A helical minibinder against a transporter from Legionellales: reading its interface through replacements

The surface at stake is one helix of the target and the loop that follows it. Threonines and alanines line part of the helix, leucines and lysines crowd its far end, and the loop adds polar groups and exposed backbone. The target is a transporter from Legionellales, possibly a single domain of it, and the binder is a 93-residue minibinder. Every structure and every effect on binding described here is computed by a prediction model, not measured in a laboratory.

Target sequence: MKKYLSIVAGLGLSALVGCQVMSGDESLGQYGSDTAITTNVKAALLKDKRVNSLPINVKTEKGMVVLSGFVRTPAQKIAAGQAARRVHDVKVVRNNLIVR

Starting binder sequence: NNKLKRALKIIPKFIKLFDKELDVVLQKRAEMEASGEFSDKEIKKSLKKDIRNALKKVKKKLKKAGLDKKVIDKQAKKIEKAFMEVIDVRYPD

In silico complex, binder last:
């Protein structure tokens, strides 16, 4: 039962990928792909208890995600980068978080 | 193919506007978390309400611009469902 939560947790991230309104809508997702990636990364960070209390800024350009802001520990910086890299369509993560 | 053309116009604009509102919502949530003054139940309730309000604001702006109500409402429902699921994972009962 308790290990079931990891499987359920994965479902929420994929739902925002779908900017689809019709059959064959994968091409529509590409129009909003950077904005959709940004939104999906924000959702991934929200559910990741390691970093979800931190105000992390997210920007995406052509599949490159840039994380900026301040974290308290190196482990938090690493965790935020990992969460972002798991998001669909993310090509590269530039982890500009500053440990303070 | 008119539905596809309307969706191509509306959905990117919807997501762009919603992402801007989402920054405000997530900043408030982060501040509530950091304060230590709110239970997880209180934060969950506030976050769900703020997501719904953000979607309502974006829907209102796009409908006022004369864009297709049916496409707008469908996109709002998709995003709402996704974020309610994420919030339930982050703040389980």
């Amino acid at each position: 039962m308790k290990k079931y939560l990891s499987i359920v947790a994965g479902l929420g991230l994929s739902a925002l990928v779908g900017c689809q309104v019709m059959s064959g809508d994968e091409s529509l997702g590409q129009y909003g792909s950077d904005t959709a990636i940004t939104t999906n990364v924000k959702a991934a960070l929200l559910k990741d208890k390691r970093v979800n209390s931190l105000p992390i800024n997210v920007k995406t350009e052509k599949g490159m995600v840039v994380l900026s802001g301040f974290v308290r520990t190196p482990a938090q910086k690493i965790a935020a980068g990992q969460a972002a890299r798991r998001v669909h369509d993310v090509k590269v993560v530039r982890n500009n978080l500053i440990v303070r | 193919n008119n539905k596809l053309k309307r969706a191509l116009k509306i959905i990117p604009k919807f997501i762009k506007l919603f992402d801007k509102e989402l920054d405000v919502v997530l900043q408030k949530r982060a501040e509530m978390e950091a304060s230590g003054e709110f239970s997880d139940k209180e934060i969950k309730k506030s976050l769900k309400k703020d997501i719904r309000n953000a979607l309502k604001k974006v829907k209102k702006k796009l409908k006022k611009a004369g864009l297709d109500k049916k496409v707008i409402d469908k996109q709002a429902k998709k995003i709402e469902k996704a974020f309610m699921e994420v919030i339930d994972v982050r703040y389980p009962d």

In the starting model, helices 1 and 3 of the binder do most of the work. On helix 1, binder Ile15 and Phe18 pack on target Thr35 and Thr39, while binder Asp19 and Asp23 form salt bridges with target Lys42. On helix 3, binder Phe83, Val86 and Arg90 cover the stretch from target Ala43 to Asn52. Replacements are always in the binder, and each trial is compared with the current lead, the best design so far.

In trial 1, what happens when Pro12, on helix 1, becomes asparagine (P12N)? The modelled interface improves, and P12N joins the current lead. Pro12 only grazed target Tyr31, whereas Asn12 packs on target Tyr31 and Gly32. The pose shifts, and binder Ile15 also reaches target Ala36. The polar asparagine may simply suit this spot better, since it gains contact there.

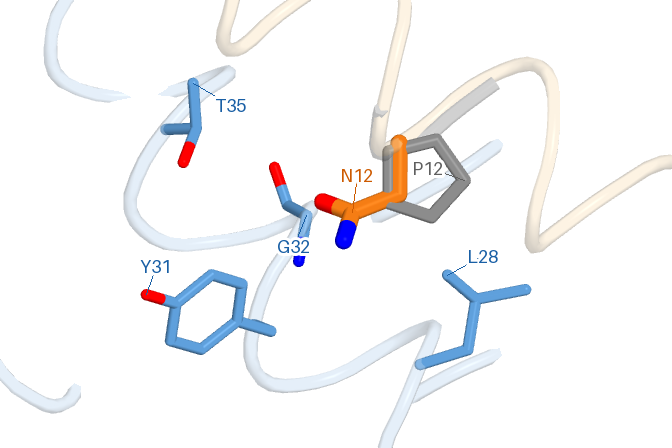
Close-up of P12N, with the old side chain gray, the new one orange and target residues Leu28, Tyr31, Gly32 and Thr35 blue; the old binder is laid onto the new pose. These views use one predicted model apiece and draw its polar contacts as dashes; the description keeps to bonds found in a majority of the models.

Trial 2 changes four positions along helix 1: K5R + K9Q + I11V + L22N. Does the helix tolerate this? No: the set is predicted to weaken binding greatly, and the lead stays. Lys9 loses target Leu28, Ile11 loses target Val17, and Leu22's packing on target Lys42 fades to a graze. Lys5 had little contact to lose. Smaller or more polar side chains at 11 and 22 may offer too little nonpolar surface, though the four effects cannot be separated.

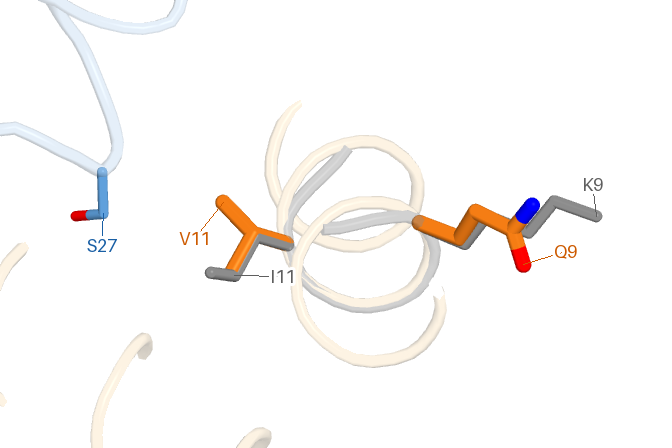
Close-up of I11V and K9Q, with target residue Ser27 drawn and the old binder laid onto the new pose.

Trial 3 combines L47F on helix 2 with K78P + V89T on helix 3. Is the result superior? It is far inferior by the score, and the set is dropped. Phe47 still packs on target Leu46, and Thr89 on target Lys47. Pro78 trades target Leu13 for Ala15. Elsewhere, binder Ile15 loses target Ala36, Phe18 loses Thr39 and Val86 loses Ala43, while Asp19 gains a backbone hydrogen bond to Lys42. Proline fits poorly within a helix, which may contribute.

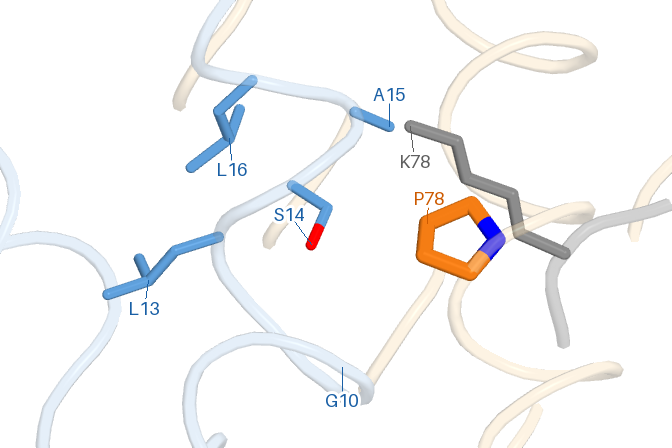
Close-up of K78P, with target residues Gly10, Leu13, Ser14, Ala15 and Leu16 drawn.

Trial 4 keeps to helix 3 with K78H + A82I + R90L. Can this face become more nonpolar at 82 and 90? The complex is predicted to be strongly destabilized, so the lead stands. The model finds no reliable placement, leaving no new contacts to read. In the lead, Lys78 packs on target Leu13, and Arg90 packs on target Leu46 and Asn52 and hydrogen-bonds to Asn52. Leucine cannot replace that hydrogen bond, one possible cost among three changes.

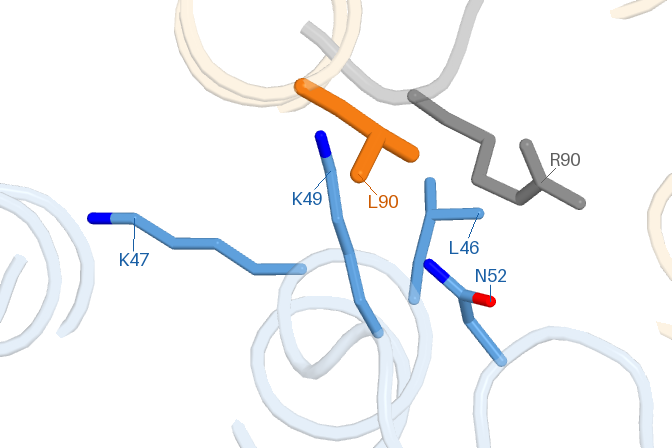
Close-up of R90L, with target residues Leu46, Lys47, Lys49 and Asn52 drawn.

Trial 5 returns to helix 1 with L8F + N12M + D19V + L22S. How does it fare? The modelled interface deteriorates badly, and nothing is carried forward. No trustworthy pose emerges. What was at risk is clear: Leu8 on target Leu28, Asn12 on Tyr31 and Gly32, Leu22 on Lys42, and Asp19 bonded to Thr39 and Lys42. Valine has no charge to offer the lysine, which may be part of the loss.

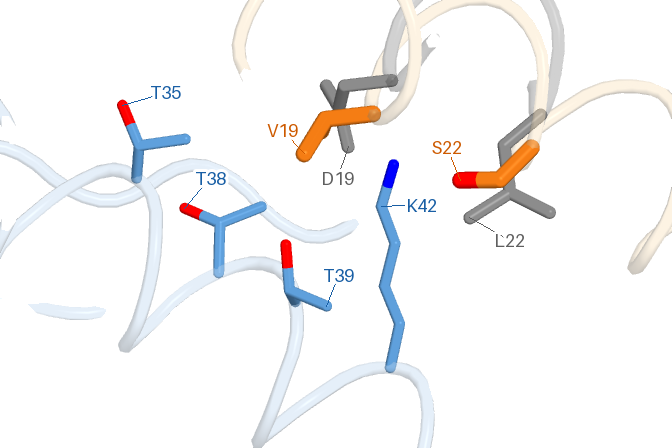
Close-up of D19V and L22S, with target residues Thr35, Thr38, Thr39 and Lys42 drawn.

Trial 6 pairs I15T + D19L on helix 1 with K78A on helix 3. Will a nonpolar residue at 19 serve? The set is inferior by the score, and the lead is unchanged. Leu19 packs on target Thr38, Thr39 and Lys42 but gives up the hydrogen bond and salt bridge. Thr15 keeps Thr35 and loses Ala36, Ala78 loses Leu13, and Phe18 loses Thr39. Losing the negative charge beside Lys42 is a likely contributor.

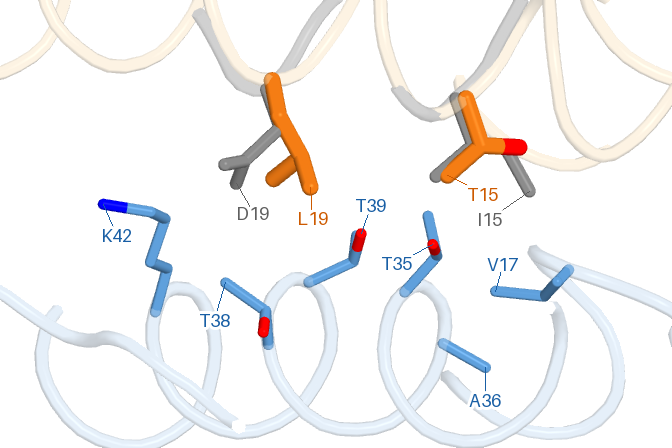
Close-up of D19L and I15T, with target residues Val17, Thr35, Ala36, Thr38, Thr39 and Lys42 drawn.

Trial 7 makes one small change near the end of helix 1, A30S. Does a hydroxyl matter here? The score is essentially unchanged, and the lead remains. Neither Ala30 nor Ser30 holds steady contact with the target, although the pose shifts. With nothing touched before or after, a neutral result is unsurprising.

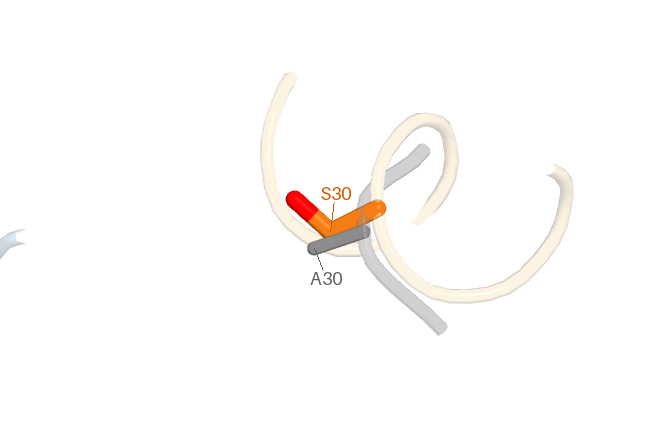
Close-up of A30S, with no target residue close enough to be drawn.

Trial 8 tests Asp19 alone, keeping its charge but lengthening it: D19E. Is charge enough? The replacement is predicted to weaken binding, and aspartate stays. Glu19 retains the salt bridge with target Lys42 and packs on Thr35 and Thr38, but the hydrogen bond to Thr39 disappears and the pose shifts. The longer side chain probably fits this spot less well.

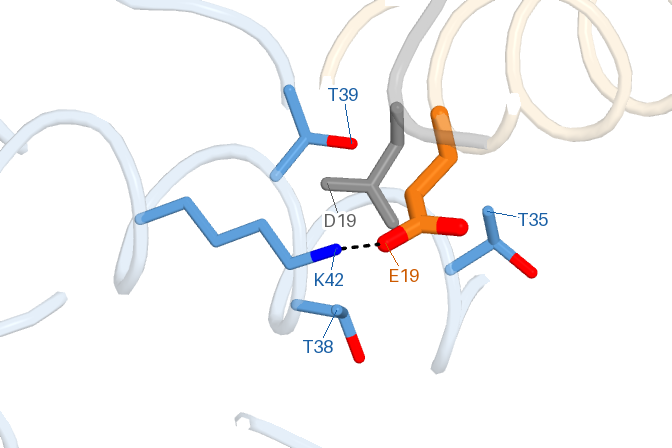
Close-up of D19E, with target residues Thr35, Thr38, Thr39 and Lys42 drawn.

Trial 9 joins K9M + N12K on helix 1 to V86I + V89E on helix 3. Could a new acid near target Lys47 help? As a set, these replacements are predicted to destabilize the complex severely, and none is kept. Glu89 does gain a salt bridge with Lys47. Yet Met9 loses Leu28, Lys12 loses Gly32, and Ile86 keeps only Lys47 of its former partners Ala43, Leu46 and Lys47. The pose shifts, and binder Phe18 and Arg90 lose target Thr39 and Leu46. One added charge pair apparently does not offset the rest.

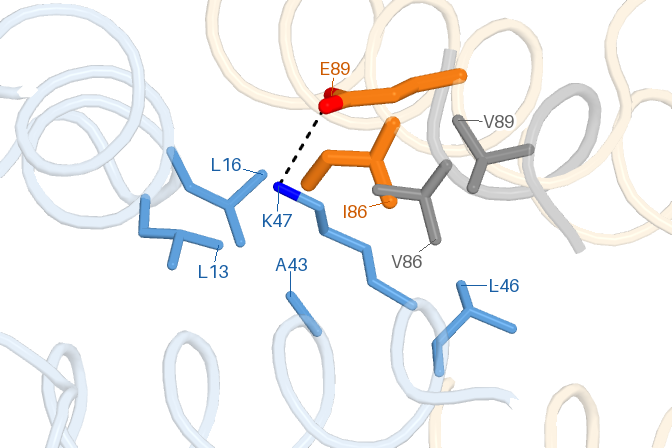
Close-up of V86I and V89E, with target residues Leu13, Leu16, Ala43, Leu46 and Lys47 drawn.

Trial 10 trims both helices: I15S + D23A on helix 1, I79V + R90V on helix 3. Does the interface survive? It is far inferior by the score, and the lead holds. The modelled placement is too uncertain to interpret. The lead had Ile15 on target Thr35 and Ala36, Asp23 in a salt bridge with Lys42, and Arg90 on Leu46 and Asn52; Ile79 only brushed Leu13. Removing charge at both 23 and 90 may be costly.

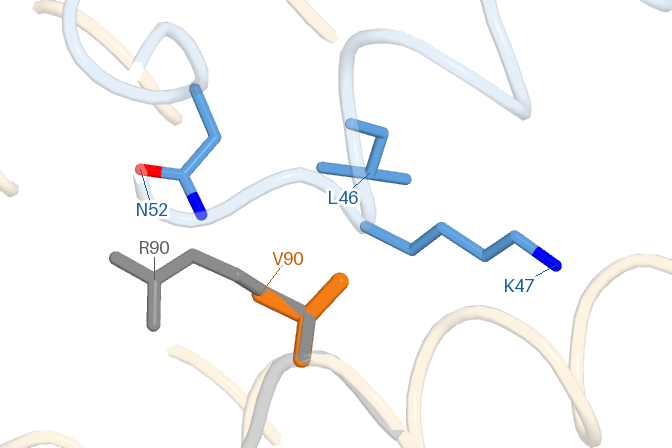
Close-up of R90V, with target residues Leu46, Lys47 and Asn52 drawn and the variant laid onto the earlier design's pose.

Trial 11 replaces Arg29, late in helix 1, with an aromatic residue: R29Y. What changes? Almost nothing in the score, so the lead stays. Arg29 packed on target Leu46 and hydrogen-bonded to the backbone of Asn52; Tyr29 has no steady contact. The pose shifts, binder Phe83 gains Leu46, and Arg90 exchanges Asn52 for Lys49. These gains may roughly balance the losses.

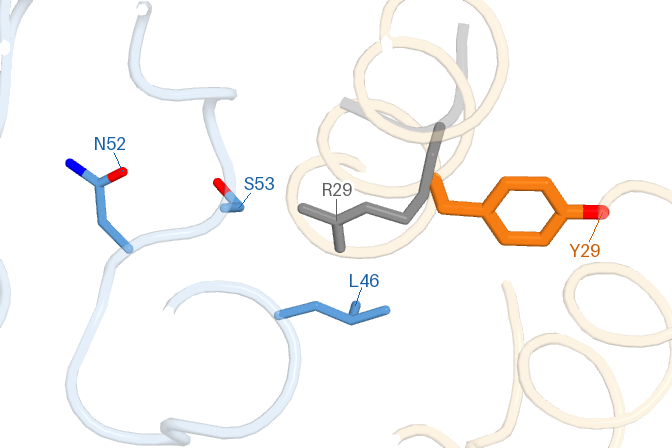
Close-up of R29Y, with target residues Leu46, Asn52 and Ser53 drawn.

Trial 12 puts that tyrosine into a larger set: K5N + D19R + R29Y on helix 1 and R90N on helix 3. Does the company matter? Predicted binding is much weaker, and the set is rejected. The model commits to no dependable pose. R29Y alone was neutral, so suspicion falls on the other changes or their combination. Arg19 would set a positive charge near target Lys42, where like charges should repel.

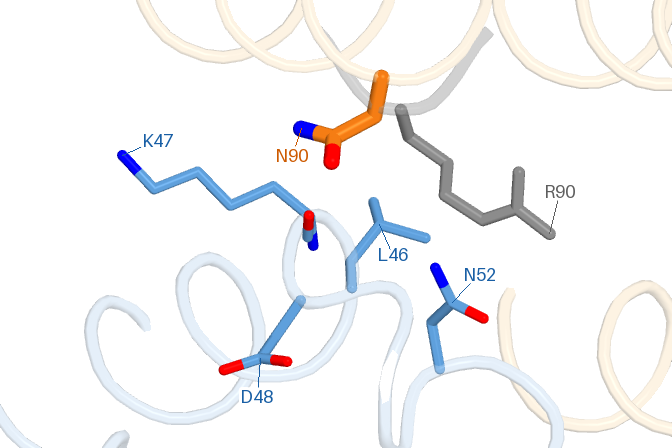
Close-up of R90N, with target residues Leu46, Lys47, Asp48 and Asn52 drawn and the variant laid onto the earlier design's pose.

Trial 13 alters only helix 3, with I79T + V86E + R90S. Will it accept more polarity? The modelled interface worsens dramatically, and the lead is untouched. Again the placement is unreliable. Val86 had packed on target Ala43, Leu46 and Lys47, and a charged glutamate may sit poorly against the first two. Serine is also far shorter than Arg90 and uncharged.

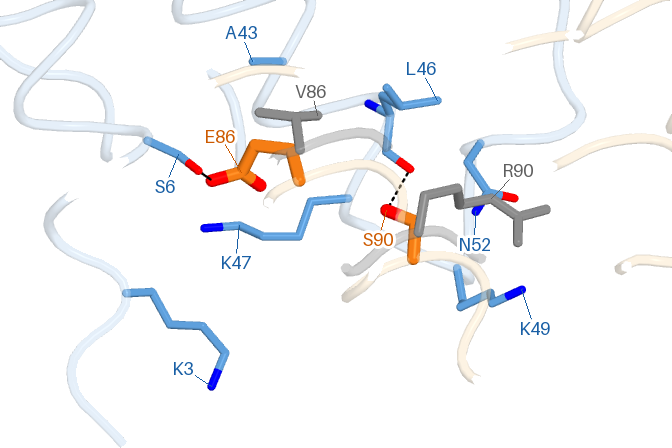
Close-up of V86E and R90S, with target residues Lys3, Ser6, Ala43, Leu46, Lys47, Lys49 and Asn52 drawn.

Trial 14 offers milder swaps: L4F + K9E + R29K on helix 1 and R90Q on helix 3. Are they mild enough? No; the complex is predicted to be much less stable, and the lead remains. No firm pose results. Leu4 barely reached target Gln20, but Lys9 packed on Leu28, and Arg29 and Arg90 both engaged Leu46 and Asn52. Glutamine is polar but lacks arginine's charge, a possible factor at 90.

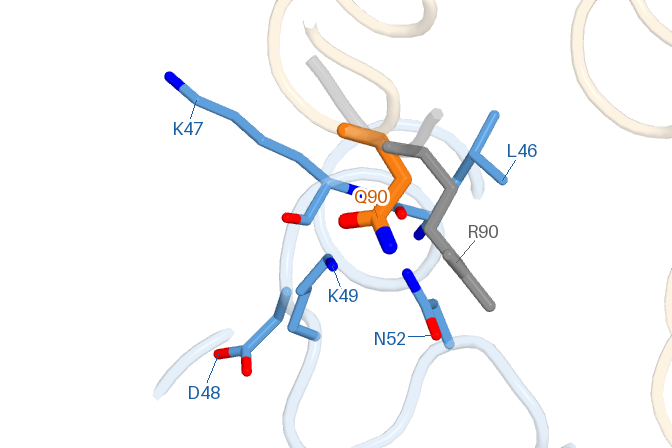
Close-up of R90Q, with target residues Leu46, Lys47, Asp48, Lys49 and Asn52 drawn.

Trial 15 mixes sizes: K9R + L22W on helix 1, K78E + A82V on helix 3. Is there room? The set scores far below the lead and is discarded. The model cannot place it with confidence. Leu22 packed on target Lys42, and tryptophan is much bulkier, so crowding is one possibility. Lys78, which packed on Leu13, also has its charge reversed.

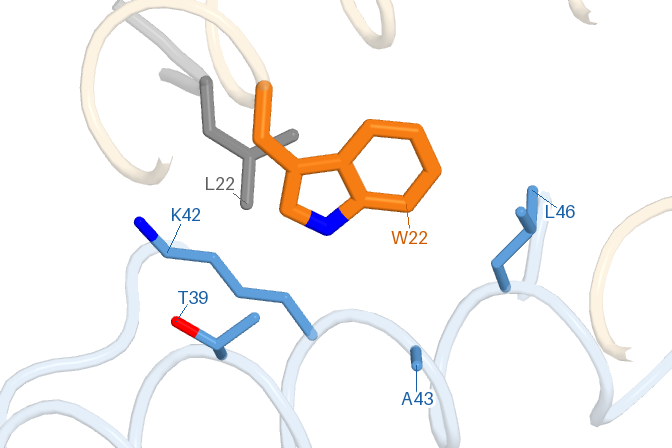
Close-up of L22W, with target residues Thr39, Lys42, Ala43 and Leu46 drawn.

Trial 16 changes four helix 1 positions: K9R + K13A + Q27L + R29W. Does this set do better? It is superior by the score, and all four replacements enter the lead. Trp29 packs on target Leu46 and Ser53, while Arg9, Ala13 and Leu27 make no steady contact. The pose shifts: Leu26 gains Lys42, Phe83 gains Leu46, and Arg90 swaps Asn52 for a hydrogen bond to Leu46's backbone. Tryptophan's large aromatic surface may help, but no trial isolates it.

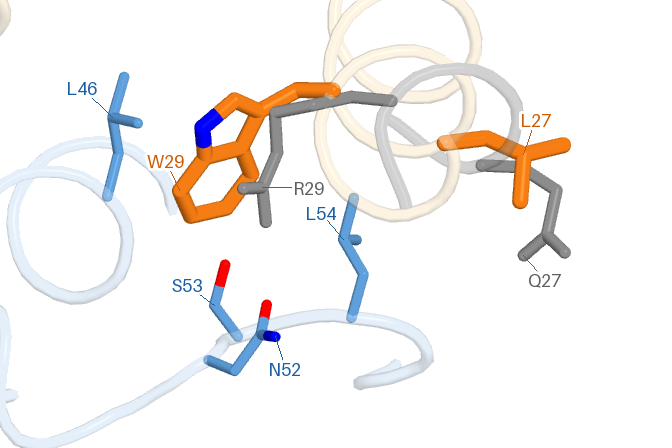
Close-up of R29W and Q27L, with target residues Leu46, Asn52, Ser53 and Leu54 drawn.

Trial 17 builds on that lead with A30S on helix 1 and A82Q + V86A on helix 3. What do these do together? They are predicted to strengthen binding, and all three are carried forward. Ser30 hydrogen-bonds to the backbone of target Ser53. Gln82 leaves Leu16, packs on Ala43 and hydrogen-bonds to Asn40. Ala86 keeps only Lys47. The pose shifts, and Arg90 adds hydrogen bonds to the backbone of Leu45, Asp48 and Val51. The new polar contacts may outweigh the packing lost at 86.

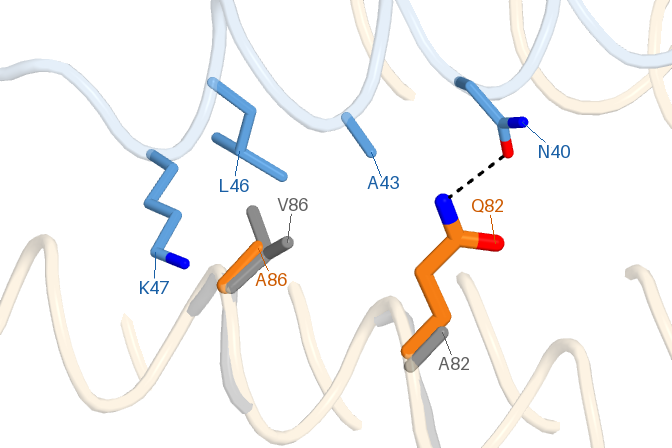
Close-up of V86A and A82Q, with target residues Asn40, Ala43, Leu46 and Lys47 drawn and the old binder laid onto the new pose.

Trial 18 tries K5W + I15H + S30D on helix 1 and Q82Y on helix 3. Do larger or more polar groups add to the gains? The modelled interface deteriorates, and the lead is kept. Yet contacts increase in places: Trp5 meets target Tyr4, His15 gains a hydrogen bond to Thr39, and Asp30 engages Ser53, Leu54 and Pro55. Tyr82 loses the hydrogen bond to Asn40, and Arg90 loses the one to Leu45's backbone. These contacts do not clearly explain the decline.

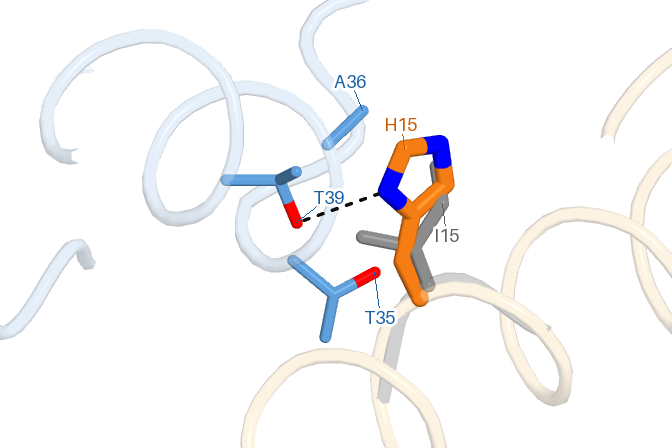
Close-up of I15H, with target residues Thr35, Ala36 and Thr39 drawn and the old binder laid onto the new pose.

Trial 19 isolates position 82 on helix 3 with Q82M. Is the hydrogen bond to target Asn40 essential? Apparently not: the score barely moves, and glutamine stays. Met82 loses that bond but still packs on Ala43, and the pose shifts. The shared packing may be enough at this position.

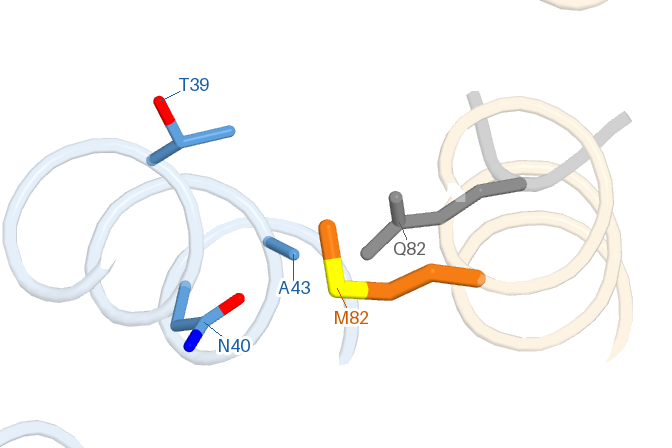
Close-up of Q82M, with target residues Thr39, Asn40 and Ala43 drawn.

The best design overall is therefore the lead from trial 17, carrying P12N, K9R + K13A + Q27L + R29W and A30S + A82Q + V86A. It is predicted to be far better than the start, with a confident modelled interface.

Final binder sequence: NNKLKRALRIINAFIKLFDKELDVVLLKWSEMEASGEFSDKEIKKSLKKDIRNALKKVKKKLKKAGLDKKVIDKQAKKIEKQFMEAIDVRYPD

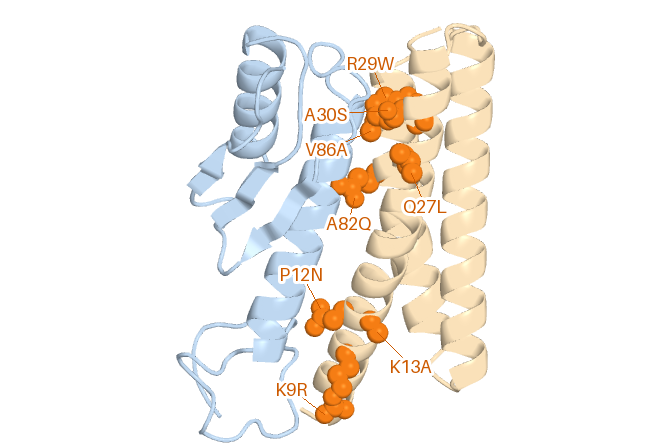
The whole final complex, with the target pale blue, the binder pale orange and the side chains that differ from the start shown as orange spheres.

What does this target want from a binder? The predictions favor a short acid at 19, facing target Lys42 and Thr39: glutamate alone is worse, and sets with leucine, valine or arginine there also lose. Asp23 offers Lys42 a second negative charge, though its removal was tried only within a set. Arginine at 90 looks valuable for reaching the backbone at the end of the target's helix and in the loop; every set replacing it does far worse, but none isolates it.

Nonpolar side chains seem to suit 15 and 22, which meet Thr35, Ala36 and Lys42, again on evidence from sets. Phe18 and Phe83 pack on Thr39 and its neighbors, but were never varied. Asparagine is favored over proline at 12. Tryptophan at 29 and small, polar serine at 30 belong to winning sets that reach Ser53, while serine alone was neutral in an earlier lead. Position 82 accepts glutamine or methionine about equally, and alanine serves at 86 within a winning set. The predictions advise against positive charge at 19, proline at 78, and assuming that more contacts always mean a better interface.